Side-chain swaps in a minibinder against a streptococcal DpnD/PcfM family protein

The target was a DpnD/PcfM family protein from Streptococcus, possibly a single domain of it: MLNKNQFSELGLELGVATENLRLQVATVDLLHSFNKPENSDLVRIHLHNITDALHTNLQDVINRIDNVASKLFSEMEQLEKEEALQVAHDMYMSEEIILDANDFQEYSYGLLK

The starting binder had 76 residues: FNYDKNTPFGKKYQKAKLEYLEKPLKDVEKQRKDVEKKIKAEEKDGDADEDDLKLLKKSREFLDQYIDVVKKEMKR

All structures and binding effects described here were inferred by computation, and none was observed experimentally.

The first mutant swapped binder Phe1 to Val, Lys12 to Ala and Val70 to Leu. Predicted affinity decreased, leaving the starting design as the incumbent. Phe1 had rested against target Gly15 and Thr18, whereas the shorter Val reached only Thr18. Ala12 gave up a hydrogen bond to target Ser8 and only grazed target Leu12. Leu70 sat more fully against target Leu23, but any benefit was apparently outweighed.

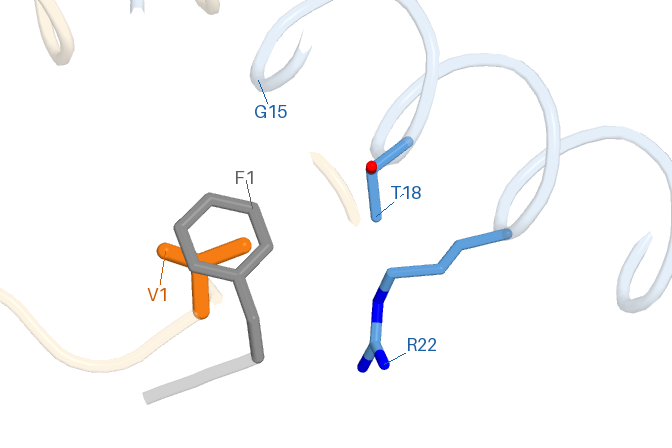
Binder Phe1 to Val near target Gly15, Thr18 and Arg22, with the old side chain in gray, the new one in orange and target residues in blue. The close-ups each come from a single predicted structure, whose polar contacts are dashed; some don't hold up in repeat predictions, and the text doesn't count them.

Swapping binder Glu61 to Lys and Leu63 to Asp decreased predicted affinity. Lys61 gained packing against target Phe34, but Asp63 lost the contact that Leu had made with target His46. Next door, binder Phe62 came away from target His46 and Ile50. A short, charged side chain may have been a poor substitute for Leu beside this largely nonpolar patch.

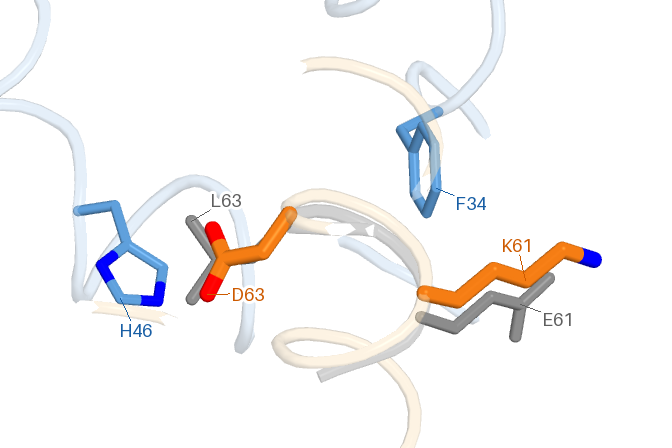
Binder Glu61 to Lys and Leu63 to Asp, with target Phe34 and His46.

Binder Phe62 to Ile was paired with Val70 to Trp, and predicted affinity fell sharply. From the binder's second helix, the Phe62 ring had touched target Leu30, Leu31, Phe34, His46 and Ile50. Ile kept Leu30 and Phe34 and picked up Leu42, but lost the rest, suggesting that it could not span the same patch. The bulky Trp70 may also have contributed, since it lay against target Leu23 while binder Pro24 lost contact with that residue.

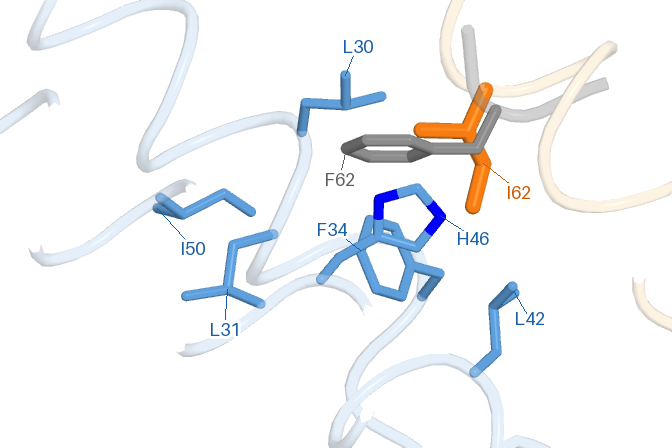
Binder Phe62 to Ile among target Leu30, Leu31, Phe34, Leu42, His46 and Ile50.

With binder Phe1 changed to Tyr and Lys17 to Leu, predicted affinity decreased. Tyr1, in the N-terminal loop, left target Gly15 and Thr18 and merely brushed Arg22. Leu17 still lay against target Glu19, but offered no positive charge to complement it. Either swap could have been responsible.

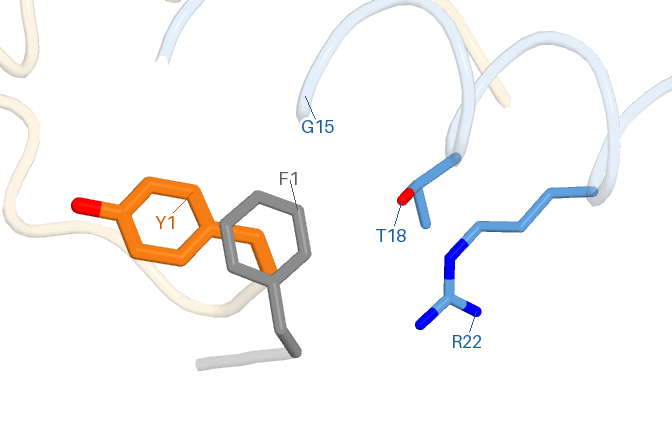
Binder Phe1 to Tyr, with target Gly15, Thr18 and Arg22.

The next mutant combined binder Phe1 to Met, Lys17 to Tyr and Gln65 to Ala. Its predicted affinity was lower than the incumbent's. Met1 held target Gly15 but not Thr18, Tyr17 put a neutral ring against target Glu19, and Ala65 kept target Leu30 while falling short of Phe34. New contacts from binder Tyr20 to target Asp60 and Arg64 evidently did not compensate.

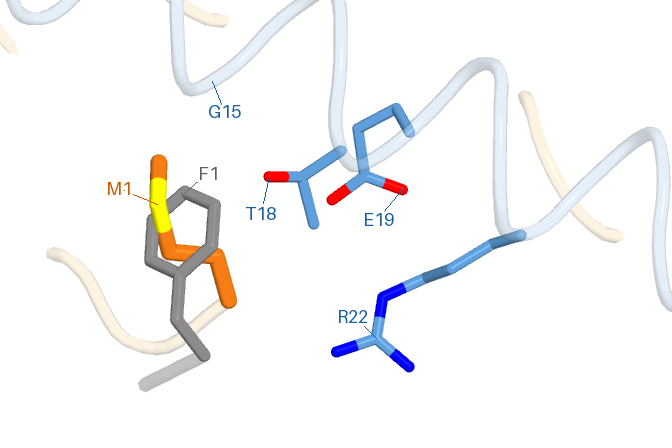
Binder Phe1 to Met, with target Gly15, Thr18, Glu19 and Arg22.

Swapping binder Phe1 to Trp, Tyr13 to Glu and Val69 to Gly brought a large decrease in predicted affinity. Trp1 only skimmed target Arg22. Glu13 stayed against target Gly15, but lost the hydrogen bond to its backbone and the packing on target Leu12. It also put a negative charge near target Glu19. Gly69 had no side chain to cover target Ala26, and glycine tends to destabilize helices, so there were several plausible causes.

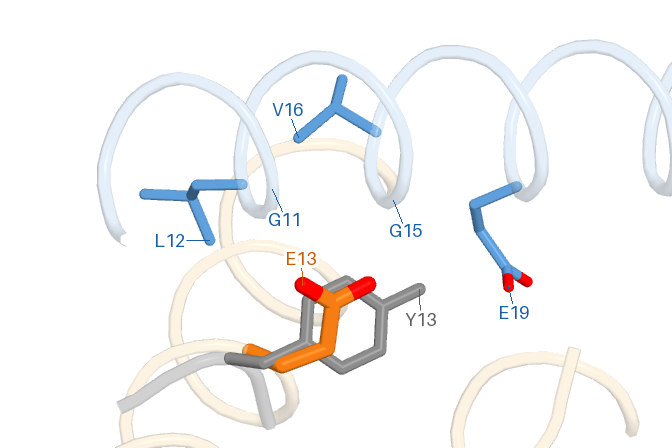
Binder Tyr13 to Glu, with target Gly11, Leu12, Gly15, Val16 and Glu19.

Binder Phe1 to Arg, together with Glu61 to Gln, left predicted affinity essentially unchanged, and the incumbent stayed. Arg1 traded the packing on target Gly15 and Thr18 for a position near the similarly charged Arg22, while Gln61 made no lasting contact. Gains elsewhere, including binder Tyr66 against target Ile50, may have offset this. Phe1 was apparently dispensable, which cautioned against blaming the earlier decreases on its removal alone.

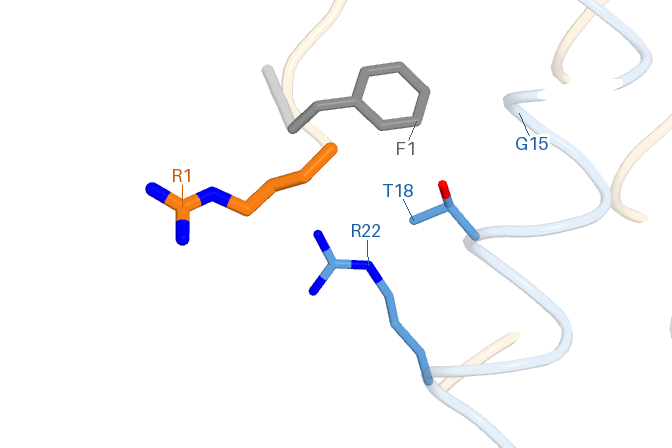
Binder Phe1 to Arg, with target Gly15, Thr18 and Arg22.

When binder Lys12 became Ala and Lys17 became His, predicted affinity decreased. Ala12 again lost the hydrogen bond to target Ser8 and most of the contact with target Leu12. His17 remained against target Glu19, but histidine is mostly uncharged at neutral pH. Removing both lysines from the first helix may have weakened the attraction to this acidic target.

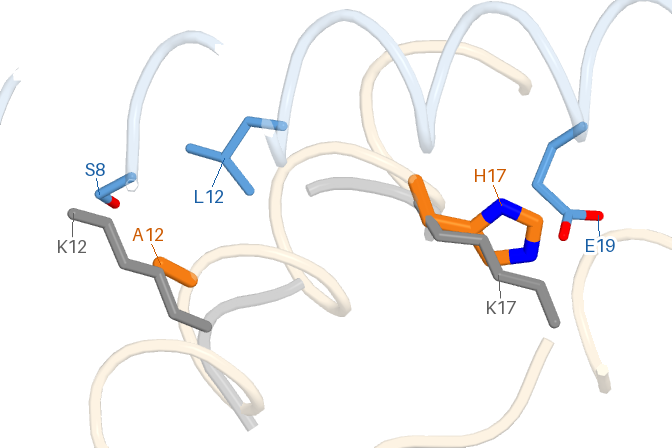
Binder Lys12 to Ala and Lys17 to His, with target Ser8, Leu12 and Glu19.

The single swap of binder Gln65 to Ile decreased predicted affinity. Ile touched target Leu30 and Phe34 just as Gln had, and the losses appeared nearby. Binder Phe62 parted from target His46 and Ile50, and binder Leu63 from His46. In this setting, the branched side chain may have shifted how the second helix sat.

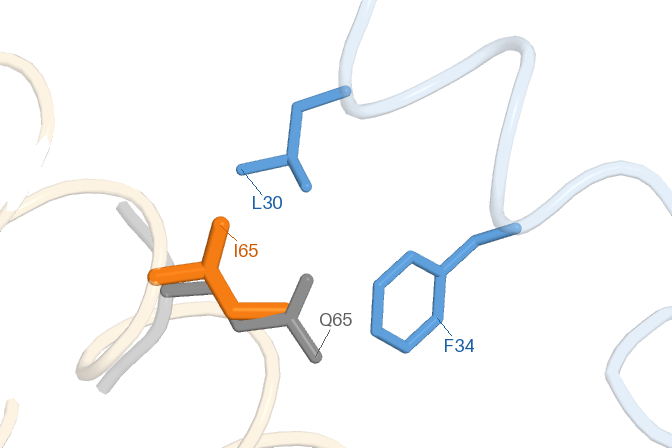
Binder Gln65 to Ile beside target Leu30 and Phe34.

A mutant with binder Tyr13 to His, Asp64 to Ser and Tyr66 to His increased predicted affinity. It became the incumbent, carrying all three swaps forward. His13 kept the packing on target Leu12 and Gly15, though not the backbone hydrogen bond, and His66 kept target Thr27 and Leu30. Position 64 made no persistent contact in either form, while binder Val70 settled against target Leu23. Smaller rings may have eased the fit, and removing Asp may have reduced repulsion from the acidic target, but the contacts did not single out a cause.

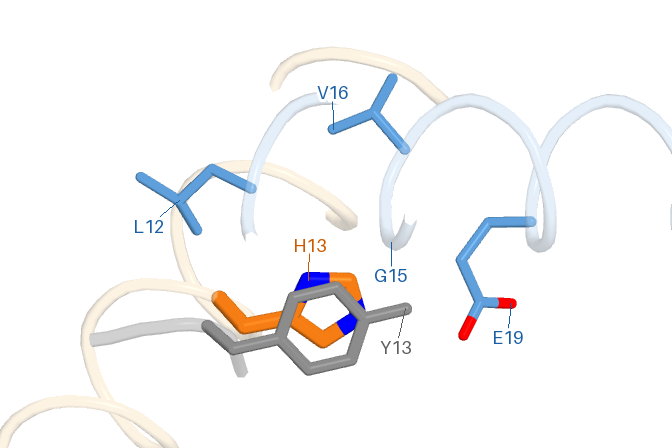
Binder Tyr13 to His, with target Leu12, Gly15, Val16 and Glu19.

On this background, binder Lys17 to Gln and Leu55 to Ala decreased predicted affinity steeply. The incumbent's Lys17 formed a salt bridge with target Glu19, which neutral Gln could not preserve. Leu55, in the second helix, had lain against target Asp41, Leu42 and Ile45, and Ala held none of them. The mutant thus lost a charge pair and a nonpolar contact at widely separated parts of the interface.

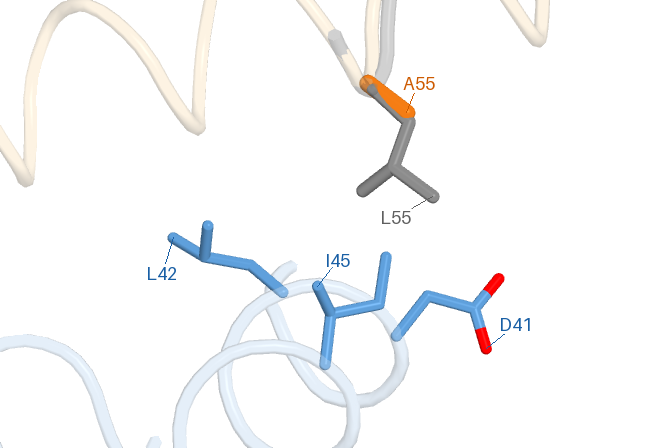
Binder Leu55 to Ala, with target Asp41, Leu42 and Ile45.

Binder Phe9 to Tyr with Leu55 to Arg also gave a decrease in predicted affinity. Tyr9 added hydrogen bonds to the backbone of target Ser8 and Leu12, though it left Gly11. Arg55 lost target Leu42 and Ile45 and made only glancing contact with Asp41, without forming a salt bridge. As with Ala, the missing nonpolar packing at position 55 was a likely cost.

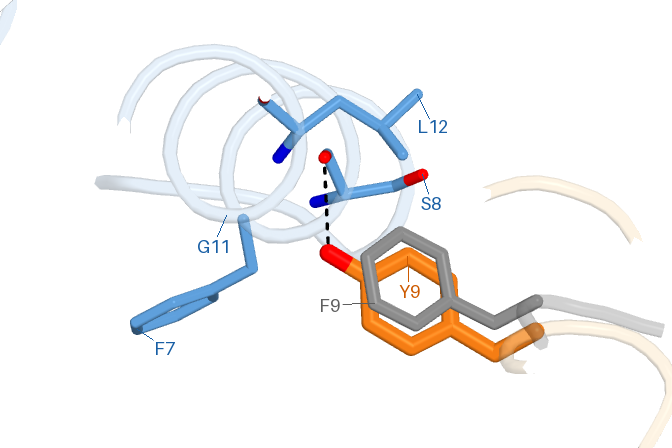
Binder Phe9 to Tyr, with target Phe7, Ser8, Gly11 and Leu12.

Three binder swaps came next, Lys12 to Asn, Leu63 to Tyr and Val69 to Tyr. Predicted affinity dropped far below the incumbent's. Tyr63 formed a hydrogen bond with target His46, and Tyr69 formed one with the backbone of target Arg22, shifting its packing from Ala26 and Leu30 to Leu23 and Ala26. However, Asn12 lost a salt bridge to target Glu9, binder Lys17 lost its bridge to Glu19, and binder Phe62 left target Leu31. The larger rings may have pushed the helices out of position despite the added hydrogen bonds.

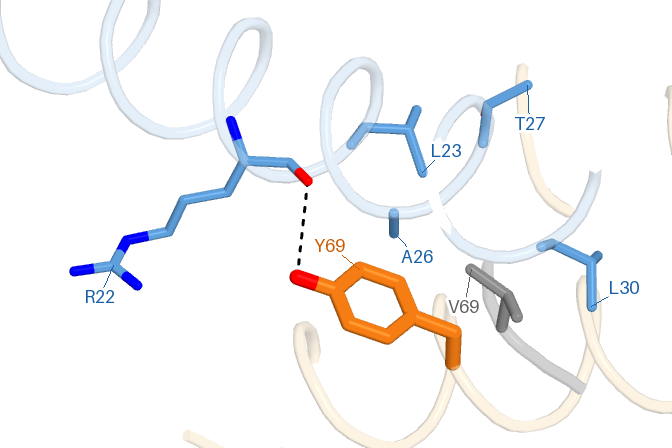
Binder Val69 to Tyr, with target Arg22, Leu23, Ala26, Thr27 and Leu30.

Changing only binder Lys12 to Leu made no appreciable difference to predicted affinity, and the swap was not kept. The new side chain still lay against the target's Leu12, but the salt bridge to target Glu9 was gone. That bridge seemed to contribute little, or else nonpolar contact made up for it.

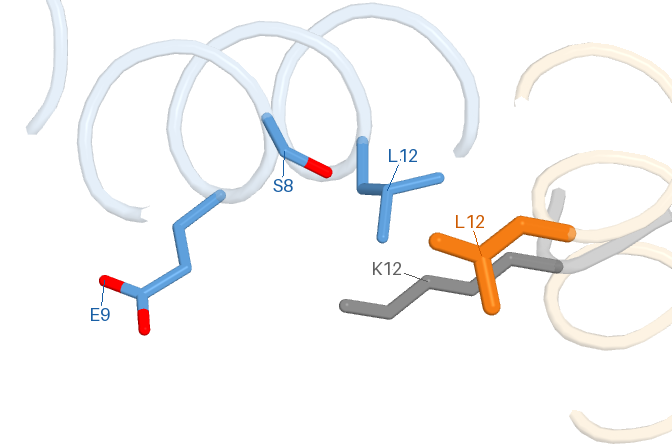
Binder Lys12 to Leu, with target Ser8, Glu9 and Leu12.

Binder Lys12 to Glu likewise left predicted affinity about level, so Lys stayed. Even with the charge reversed and the bridge to target Glu9 lost, the side chain retained contact with target Leu12. This suggested that charge mattered little here. The contact shared by Lys, Leu and Glu may have mattered more, although the shorter Ala and Asn were never tested alone.

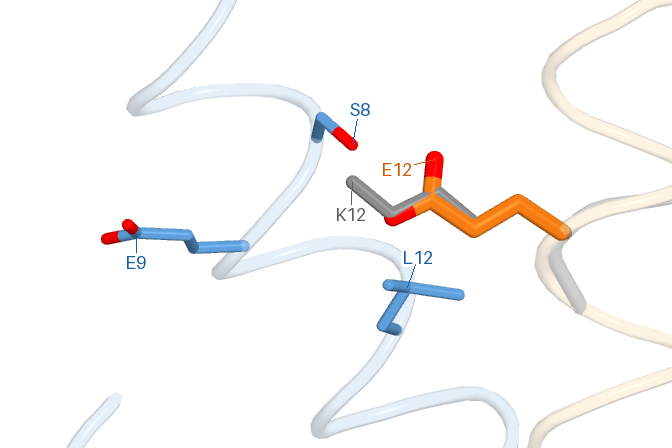
Binder Lys12 to Glu, with target Ser8, Glu9 and Leu12.

Swapping binder Phe9 to Gln increased predicted affinity, and this mutant became the incumbent. Phe had covered target Ser8, Gly11 and Leu12. Gln kept only Ser8, but hydrogen-bonded to both its side chain and its backbone. Binder His13 meanwhile exchanged packing on target Leu12 for a hydrogen bond to Glu19. An amide, which can both donate and accept hydrogen bonds, seemed to suit this polar end of the site better than a purely nonpolar ring.

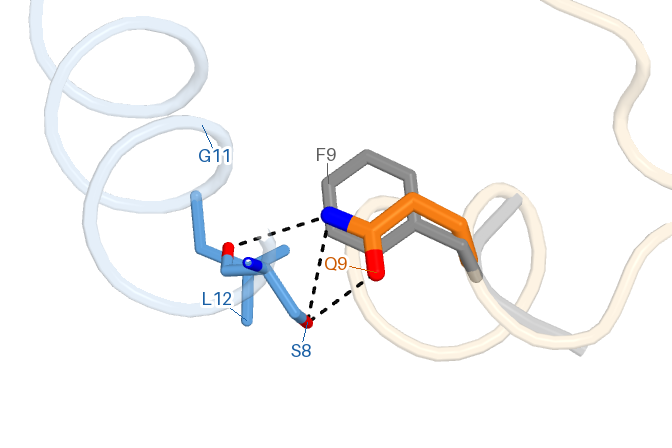
Binder Phe9 to Gln, with target Ser8, Gly11 and Leu12.

Binder Pro24 to Leu and Gln65 to His together produced a large decrease in predicted affinity. Both retained their partners, target Leu23 for position 24 and target Leu30 and Phe34 for position 65, so their own contacts did not explain the result. Elsewhere, binder Tyr20 lost target Val16, His66 lost Thr27, and Glu73 lost Leu23. Proline often bends a helix, and removing it may have altered the shape that the first helix presented.

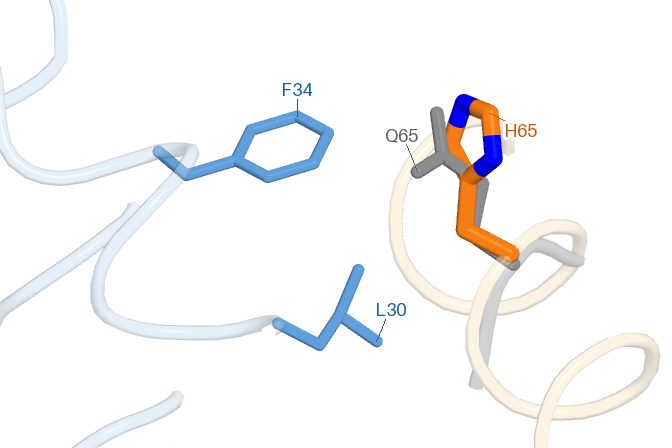
Binder Gln65 to His beside target Leu30 and Phe34.

For the mutant with binder Lys12 to Arg and Lys17 to Gln, predicted affinity decreased. Arg12 traded packing on target Leu12 for a hydrogen bond to Ser8. Gln17 again touched target Glu19 without a salt bridge, and binder Tyr20 lost a hydrogen bond to target Asn57. Given the tolerance seen at position 12, the lost bridge was the likelier cause, though the swaps were not separated.

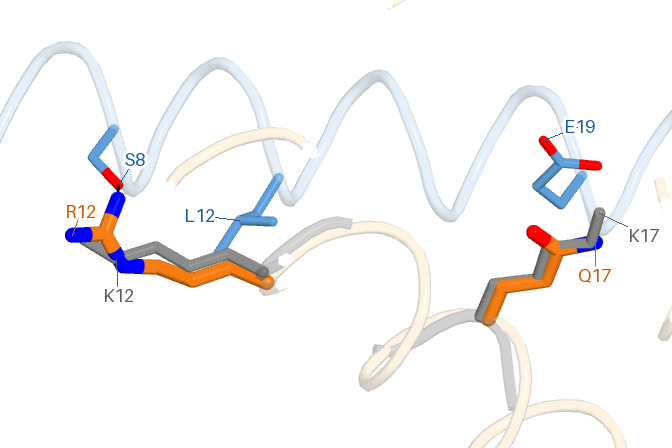
Binder Lys12 to Arg and Lys17 to Gln, with target Ser8, Leu12 and Glu19.

Binder Tyr20 to Leu, combined with Gln65 to Ile, increased predicted affinity, and both swaps entered the incumbent. Leu20 gave up hydrogen bonds to target Asn20 and Asn57, but kept the packing on Val16 and Asn20 and extended it to Glu19. Ile65 touched target Leu30 and no longer Phe34. Binder Gln31 gained a hydrogen bond to target Asn49, while binder Phe62 lost target Leu31 and His66 lost Thr27. The smaller Leu20 may have let the binder reseat. Ile65 had been unfavorable alone in the starting design, but the background had since changed, so the gain could not be assigned to either swap.

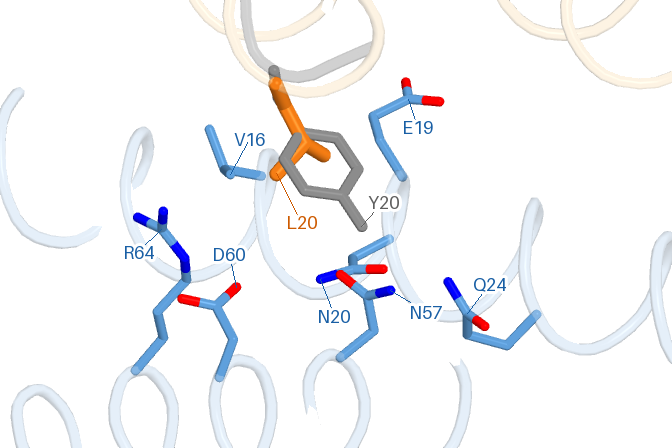
Binder Tyr20 to Leu, with target Val16, Glu19, Asn20, Gln24, Asn57, Asp60 and Arg64.

That mutant was the best design overall, with a confidently modelled interface and a predicted affinity far above that of the start. It carried Phe9 to Gln, Tyr13 to His, Tyr20 to Leu, Asp64 to Ser, Gln65 to Ile and Tyr66 to His.

Its sequence was: FNYDKNTPQGKKHQKAKLELLEKPLKDVEKQRKDVEKKIKAEEKDGDADEDDLKLLKKSREFLSIHIDVVKKEMKR

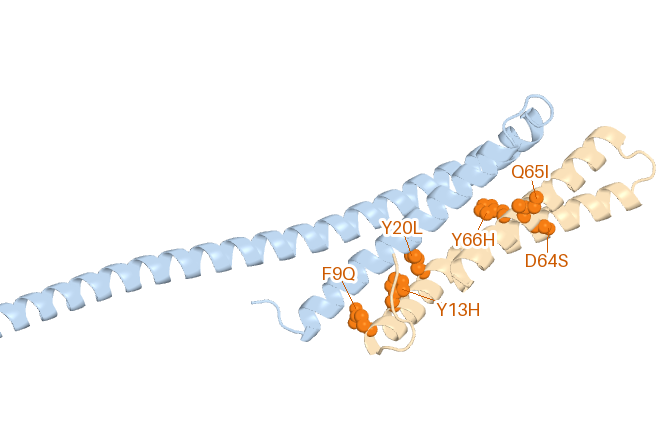
The whole final complex, with the target in pale blue, the binder in pale orange and the side chains that differ from the start as orange spheres.

Taken together, the predictions favored nonpolar anchors on the binder's second helix, with Phe62 spanning target Leu30, Phe34, Leu42, His46 and Ile50, Leu55 against target Leu42 and Ile45, and Leu63 against His46. Compact binder residues were favored in the middle of the site, with Val69 over target Ala26, Val70 and Pro24 at Leu23, His66 and Ile65 at Leu30, and Leu20 at Val16. On the first helix, the predictions favored polar partners: Gln9 for target Ser8, and His13 and a positively charged Lys17 for target Glu19. Binder positions 1 and 12 had some latitude.

The predictions argued against shortening or charging the nonpolar anchors, neutralizing Lys17, removing Pro24, or placing Gly or Tyr at binder position 69 or Trp at 70. These warnings rested on combined swaps, and among the gains only Gln9 was tested alone. Across the series, an added hydrogen bond was no guarantee of higher predicted affinity when established packing or the salt bridge to target Glu19 was lost along with it.